# Designing a nanobody against small ribosomal subunit protein bS20

The target, bacterial bS20: MAKRIKSGIKRVEIAERNRLRNVAVKSEMKTRIKRVRDAKVEPEAVSKLLSVAMSTIDKAARKGIIHRNTAARRKSRLAKAVAKNA

The starting nanobody, numbered sequentially rather than by an antibody scheme: EVQLVESGGGLVQAGGSLRLSCAASGSIGSIFLEGWYRQAPGKQRVVVASIADEDSTGYSNSVKGRFTISRDNAKNTVYLQMNSLKPEDTAVYYCWLLLENMKFYWGQGTQVTVSS

Here is the predicted structure of the unmutated complex.
Amino acid sequence: MAKRIKSGIKRVEIAERNRLRNVAVKSEMKTRIKRVRDAKVEPEAVSKLLSVAMSTIDKAARKGIIHRNTAARRKSRLAKAVAKNA
Amino acid sequence: EVQLVESGGGLVQAGGSLRLSCAASGSIGSIFLEGWYRQAPGKQRVVVASIADEDSTGYSNSVKGRFTISRDNAKNTVYLQMNSLKPEDTAVYYCWLLLENMKFYWGQGTQVTVSS
Repeated sequence: MAKRIKSGIKRVEIAERNRLRNVAVKSEMKTRIKRVRDAKVEPEAVSKLLSVAMSTIDKAARKGIIHRNTAARRKSRLAKAVAKNA
Repeated sequence: EVQLVESGGGLVQAGGSLRLSCAASGSIGSIFLEGWYRQAPGKQRVVVASIADEDSTGYSNSVKGRFTISRDNAKNTVYLQMNSLKPEDTAVYYCWLLLENMKFYWGQGTQVTVSS
């Protein structure tokens, strides 16, 4: 038997799913940025870590979790940090 | 597609100087990071210097104070000024470039040989 969900209940379920997804996106972004900052390896190896970190930053911006200006700033700070780890 | 061409390598006496150049051509786009690594015979490649912008540079401990990385944006060229050269600086030097789309490029390398 299919149970019909009222509009208000469906909105609460959708909102909670979105909140949990946003928390997960933010957490992964922080983890991937930290992995890049902690990596003390050659630039080719770092580029794989950077690719993942950049993708998570872009994902957070695309989903509206962070503003695009925040995304640009985090990418710039990451580039500067990687440059100085030489 | 990006191509990197190194130049400026050669044979030099210990204590001497060389300036390496790395000219980038093609569809460069936005640069995230660029720099130099070197590989001595039978050894692993090591990063020598990197640059994100003129205020954000890094050097390996073995070359700090002797080598300077810089960029001429008008020429799409990165330089490595190498001073007070030592025999242990002997290696093939490669420039590398990482674009914001995470594509990574390196050149064919230029030989630097420092005789004692």

Every structure and change in binding described here is computed, not measured.

## CDR2 and supporting contacts in CDR3

Design 1 takes the starting nanobody as its template, the best design so far, and changes Ser56 to Gly and Gly58 to Ala. Ser56 rests against target Lys80, and Gly58 forms a backbone-to-backbone hydrogen bond with target Ala83. Would these substitutions alter predicted binding?

Prediction: Yes, it weakens. The nanobody can no longer be placed reliably on the target. Moving a glycine may disturb the loop's shape, though either substitution could be responsible.

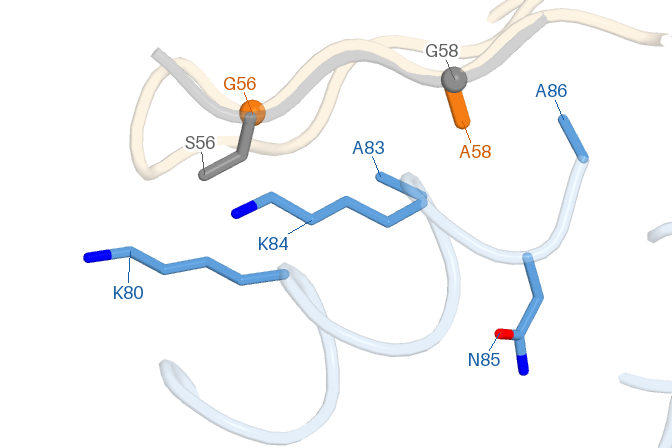
Ser56 to Gly and Gly58 to Ala overlaid on the template's pose, with old side chains gray, new ones orange, and target residues, including Lys80 and Ala83, blue. Throughout, dashed lines are the polar contacts of just the one model drawn; the text counts only contacts that most of the models share.

Design 2 changes binder Ser56 to Asp and Leu98 to Gly. The old residues contact target Lys80 and Ser47, respectively. True or false: this design and the template are predicted to bind about equally?

Prediction: False; the design binds worse. No dependable pose emerges. Aspartate might seem suited to a nearby lysine, but its effect cannot be separated from the removal of the leucine side chain.

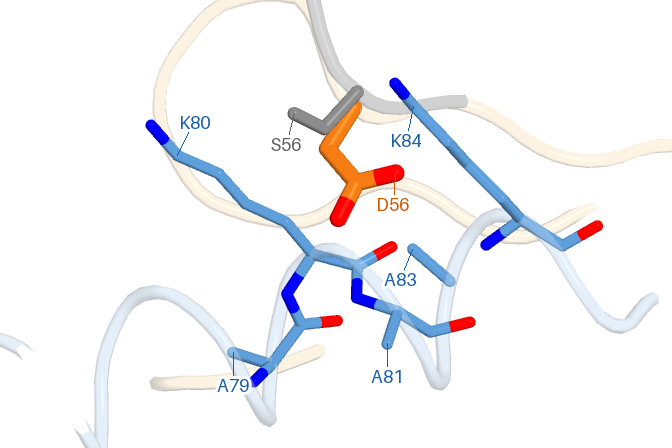
Ser56 to Asp overlaid on the template's pose, near target Lys80 and Lys84.

Design 3 changes binder Ser50 to Thr and Asp55 to Thr. Ser50 lies against target Ala83 and hydrogen-bonds to its backbone, while Asp55 only grazes target Lys84. Does predicted affinity go up or down?

Prediction: Neither, it seems, and the template stays. Thr50 keeps both interactions, probably because it retains a small hydroxyl-bearing side chain. Thr55 has no lasting contact, and binder Ala52 loses touch with target Lys80.

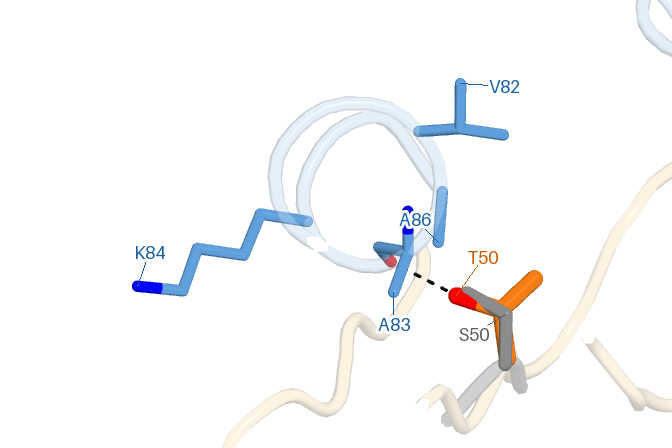
Ser50 to Thr beside target Val82, Ala83 and Lys84.

Design 4 changes binder Ile51 to Thr and Ala52 to Met. Ile51 brushes target Ala83, and Ala52 sits against target Ala79 and Lys80. Is modelled binding tightened or loosened?

Prediction: Seemingly neither, so the substitutions are not kept. Both new residues make the same contacts as before. Position 52 appears to have room for a longer side chain, but methionine finds no additional partner.

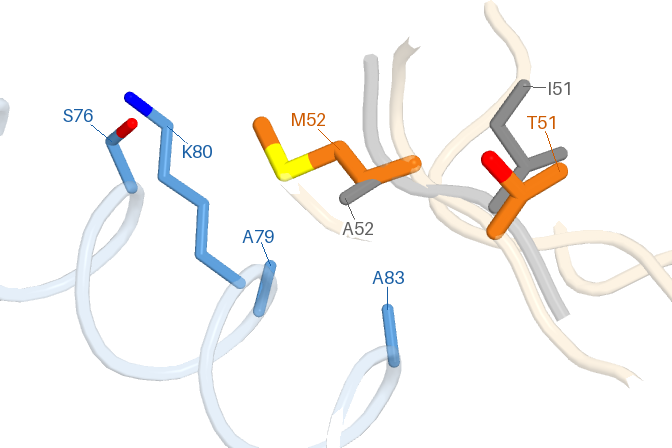
Ala52 to Met and Ile51 to Thr, with target Ala79, Lys80 and Ala83.

Design 5 changes Leu98 to Gln and Phe104 to Tyr in the binder's CDR3. Leu98 touches target Ser47, and Phe104 lies against target Pro43 and Glu44. Does this improve predicted binding?

Prediction: No, it is a regression. The bound arrangement becomes uncertain. Both substitutions put polar groups on nonpolar contact residues, which may be costly if those groups find no hydrogen-bond partners.

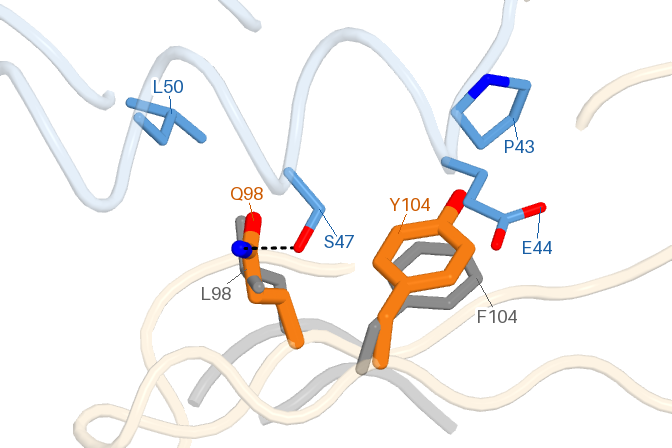
Phe104 to Tyr and Leu98 to Gln, with target Pro43, Glu44 and Ser47.

Design 6 changes only binder Ser50 to Asp, replacing the residue that hydrogen-bonds to the backbone of target Ala83. Does this give better predicted affinity than the template has?

Prediction: No, poorer affinity. The nanobody finds no convincing placement. Serine and threonine can both donate a hydrogen bond, whereas charged aspartate cannot, so it is probably a poor match for this stretch of target backbone.

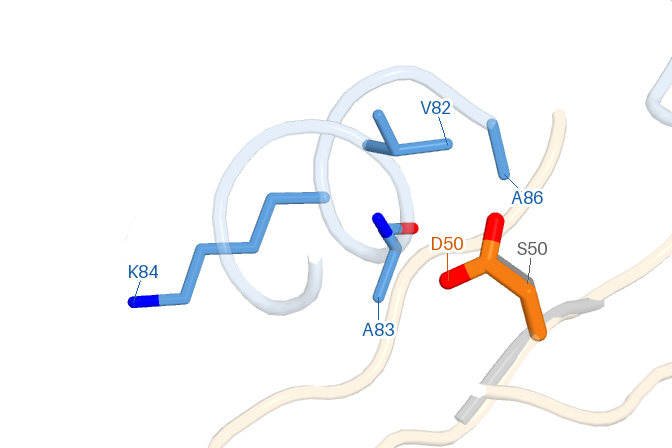
Ser50 to Asp overlaid on the template's pose, near target Val82, Ala83 and Lys84.

Design 7 changes binder Ala52 to Gly and Asp53 to Ile. Ala52 contacts target Ala79 and Lys80, and Asp53 forms a salt bridge with that same lysine. Would the design be expected to bind any differently from the template?

Prediction: Yes, more weakly. Its pose is too uncertain to assign contacts. Glycine gives up a methyl group and isoleucine cannot form a salt bridge; either loss, or both, could explain the decline.

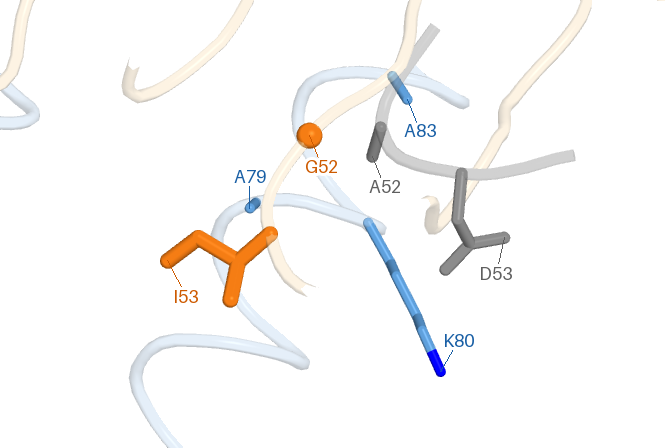
Ala52 to Gly and Asp53 to Ile, with target Ala79, Lys80 and Ala83.

Design 8 changes binder Thr57 to Ala and Gly58 to Ser. Thr57 skims target Ala83 and Lys84, while Gly58 makes the backbone hydrogen bond to that alanine. True or false: predicted binding stays about equal to the template's?

Prediction: False; it is worse. No trustworthy pose results. Glycine may let the two backbones approach closely, but here, as in design 1, a second substitution clouds that inference.

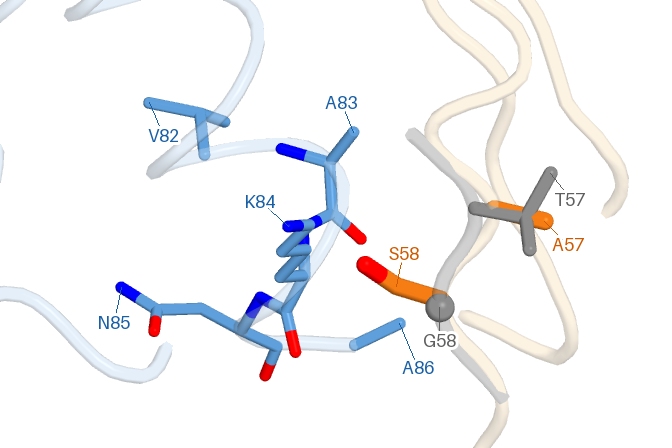
Gly58 to Ser and Thr57 to Ala overlaid on the template's pose, near target Ala83 and Lys84.

## CDR1 position 33 and the neighbouring CDR2

Design 9 changes binder Leu33 to Val and Glu100 to Gln. Leu33 nestles against target Val82 and Ala83, while Glu100, in CDR3, has no consistent target contact. Do these substitutions push predicted affinity up or down?

Prediction: Up, and this design becomes the template. Val33 keeps both contacts and adds target Ala79, while Gln100 just reaches target Met54. A changed fit on the nonpolar helix face or the removal of a negative charge may help; the two are not tested separately.

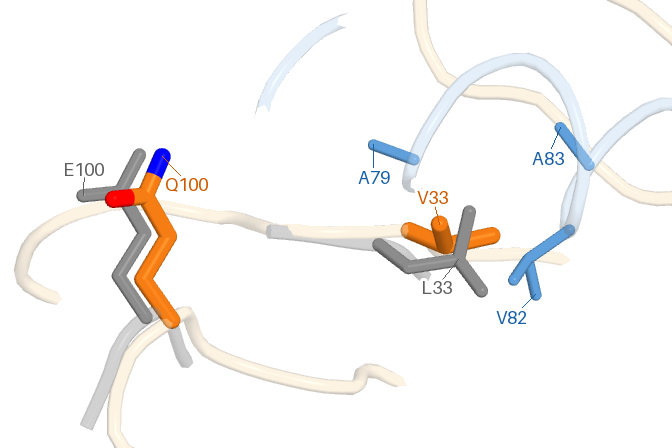
The design with Leu33 to Val and Glu100 to Gln, shown near target Ala79, Val82 and Ala83.

Design 10 changes binder Val33 to Leu and Ser56 to Arg. Val33 contacts target Ala79, Val82 and Ala83, and Ser56 meets target Lys80. Is computed binding tightened or loosened?

Prediction: Loosened greatly, by the look of it. The complex has no reliable arrangement. Leucine is compatible with the starting pose, so a bulky positive arginine beside the target's lysine is a plausible problem, although it is never tried alone.

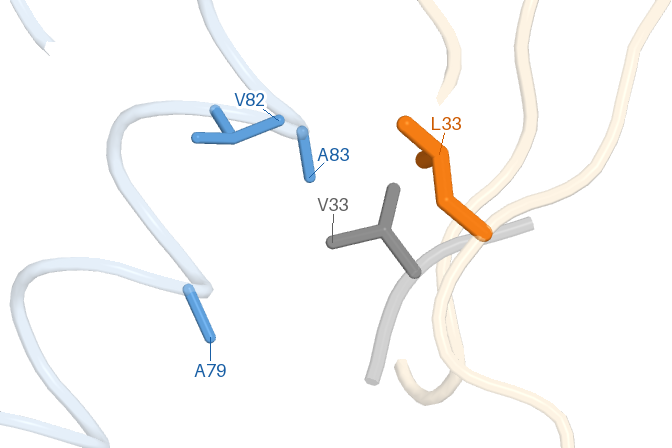
Val33 to Leu beside target Ala79, Val82 and Ala83.

Design 11 changes binder Val33 to Tyr and Tyr59 to Thr. Val33 sits on target Ala79, Val82 and Ala83, while Tyr59 makes only glancing contact with target Ala86. Is this an improvement in predicted binding?

Prediction: Yes, an improvement, and both substitutions join the template. Tyr33 contacts target Val82 and Ala83 but not Ala79, and Thr59 still only grazes target Ala86. These contacts do not explain the gain, but position 33 evidently need not be small.

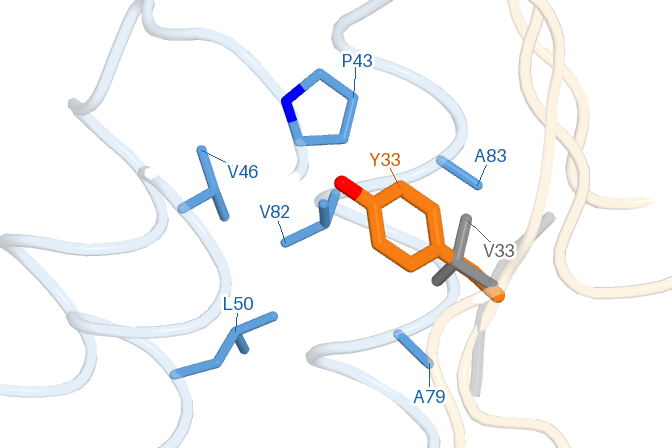
Val33 to Tyr, with target Pro43, Ala79, Val82 and Ala83.

Design 12 changes only binder Asp53 to Glu, at the salt bridge with target Lys80. Does this give better modelled affinity than the template has?

Prediction: No, far poorer affinity. The nanobody cannot be positioned with confidence. Glutamate keeps the charge but is one methylene longer, which suggests that this site depends on side-chain reach or loop geometry, and that charge alone is insufficient.

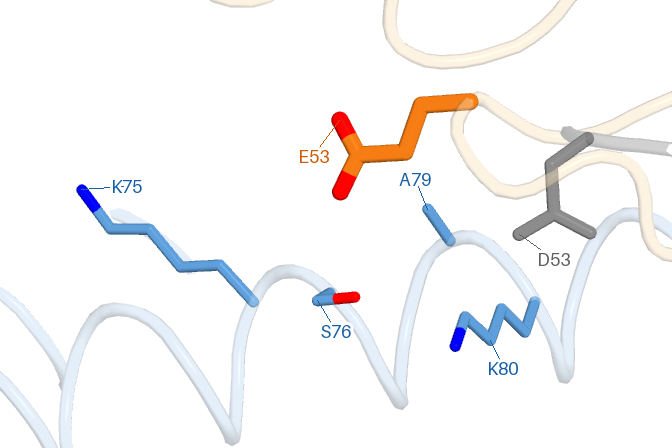
Asp53 to Glu overlaid on the template's pose, near target Ser76, Ala79 and Lys80.

## The nonpolar contacts of CDR1 and CDR3

Design 13 changes binder Phe104 to Asn, replacing the ring that lies against target Pro43 and Glu44. Would predicted binding differ from the template's?

Prediction: Yes, it is much weaker. Asn104 only brushes target Ser51, and the interface shifts. Binder Phe32 trades target Leu50 and Leu78 for Lys75, and binder Arg45 loses its salt bridge to target Glu42. New contacts from binder Ser56 to target Lys84 and binder Trp96 to target Ser47 do not compensate. The ring probably helps hold the whole nanobody in position.

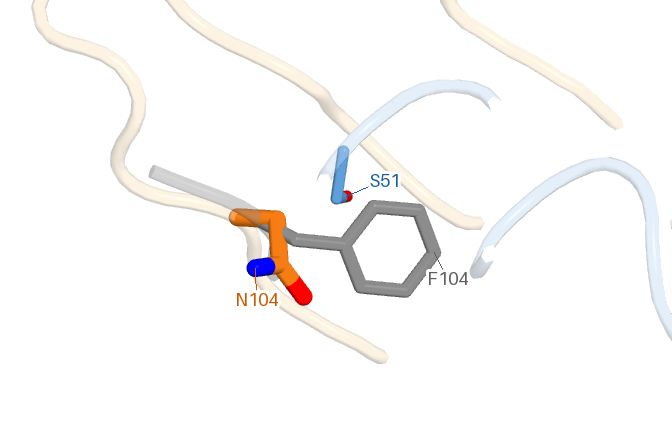
Phe104 to Asn near target Ser51, with the template overlaid on the new pose.

Design 14 changes binder Phe32 to His. The phenylalanine occupies a nonpolar patch formed by target Leu50, Met54, Leu78 and Ala79. True or false: design and template are expected to bind about equally?

Prediction: True, about equally, so the template stays. His32 retains only target Met54 and Ala79. Binder Ser56 gains target Lys84, binder Ala52 loses target Ala79, and binder Arg45 loses its salt bridge to target Glu44. The contacts do not explain why these losses cost so little.

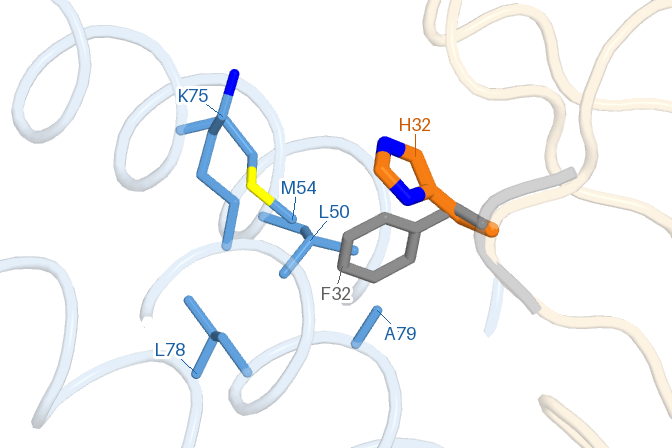
Phe32 to His, with target Leu50, Met54, Leu78 and Ala79.

Design 15 changes binder Thr59 to Tyr and Phe104 to Tyr. Thr59 lightly touches target Ala86, and Phe104 rests on target Pro43 and Glu44. Does computed affinity move up or down?

Prediction: Down, by a large margin. No credible pose is found. Both designs containing Tyr104 fare poorly, hinting that its hydroxyl is unwelcome, but each also carries another substitution.

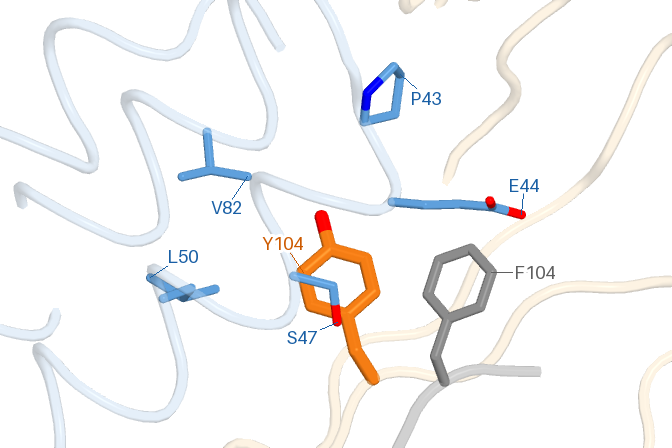
Phe104 to Tyr, with target Pro43, Glu44 and Ser47.

Design 16 changes binder Met102 to Ala. The methionine stretches across target Leu50, Ser51 and Met54. Is predicted binding tightened or loosened?

Prediction: Tightened greatly, by the look of it, and the substitution is kept. Ala102 touches only target Ser51, but other binder residues gain contacts: Phe32 with target Val82, Tyr33 with target Pro43, and Leu98 with target Leu50. Binder Val47 loses target Ala86. The long methionine may have propped the surfaces apart, so that trimming it lets its neighbours settle closer.

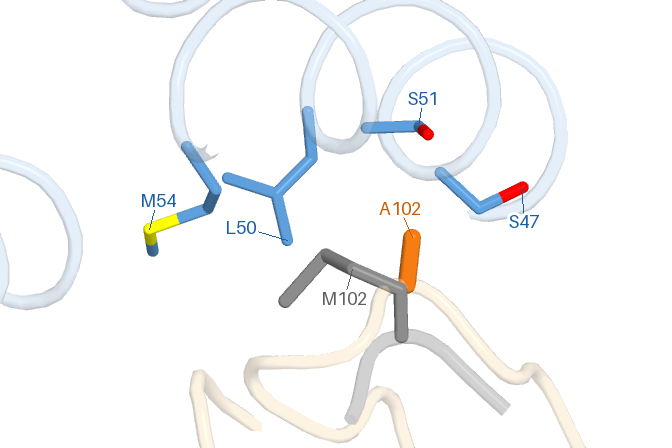
Met102 to Ala, with target Ser47, Leu50, Ser51 and Met54.

## The whole interface

Design 16 is the best overall, with a confidently modelled interface and far better predicted binding than the starting nanobody. It carries Leu33 to Tyr, Tyr59 to Thr, Glu100 to Gln and Met102 to Ala.

Its sequence: EVQLVESGGGLVQAGGSLRLSCAASGSIGSIFYEGWYRQAPGKQRVVVASIADEDSTGTSNSVKGRFTISRDNAKNTVYLQMNSLKPEDTAVYYCWLLLQNAKFYWGQGTQVTVSS

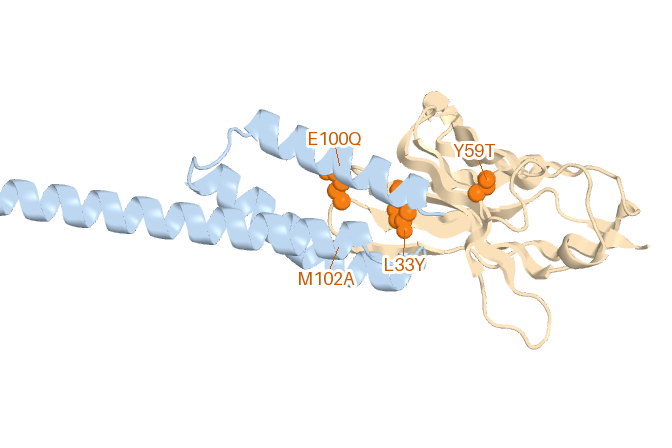
The final complex, with the target pale blue, the binder pale orange, and side chains that differ from the start as orange spheres.

The predictions favor a closely fitting, largely nonpolar surface against the target's helices. Binder Phe32 covers target Leu50, Met54, Leu78, Ala79 and Val82, although histidine serves about equally in an earlier template. Binder Tyr33 spans target Pro43, Val82 and Ala83, and binder Leu98 meets target Val46, Ser47 and Leu50. Binder Val47, Trp96 and Phe104 gather around target Pro43. Single substitutions give the clearest guidance here: keep phenylalanine at binder position 104 and use a small side chain such as alanine at 102.

Around this core, the predictions favor precise polar contacts. These are a small hydroxyl-bearing residue at binder position 50 for the backbone of target Ala83, and aspartate at binder position 53 for target Lys80. Binder Arg45 pairs with target Glu42 and Glu44, though no design tests its replacement. Binder Ser56, Gly58 and Leu98 also look worth keeping, on the weaker evidence of paired substitutions.

For predicted affinity, the binder residues to avoid are aspartate at 50, the longer glutamate at 53, a bulky methionine at 102, and asparagine or possibly tyrosine at 104.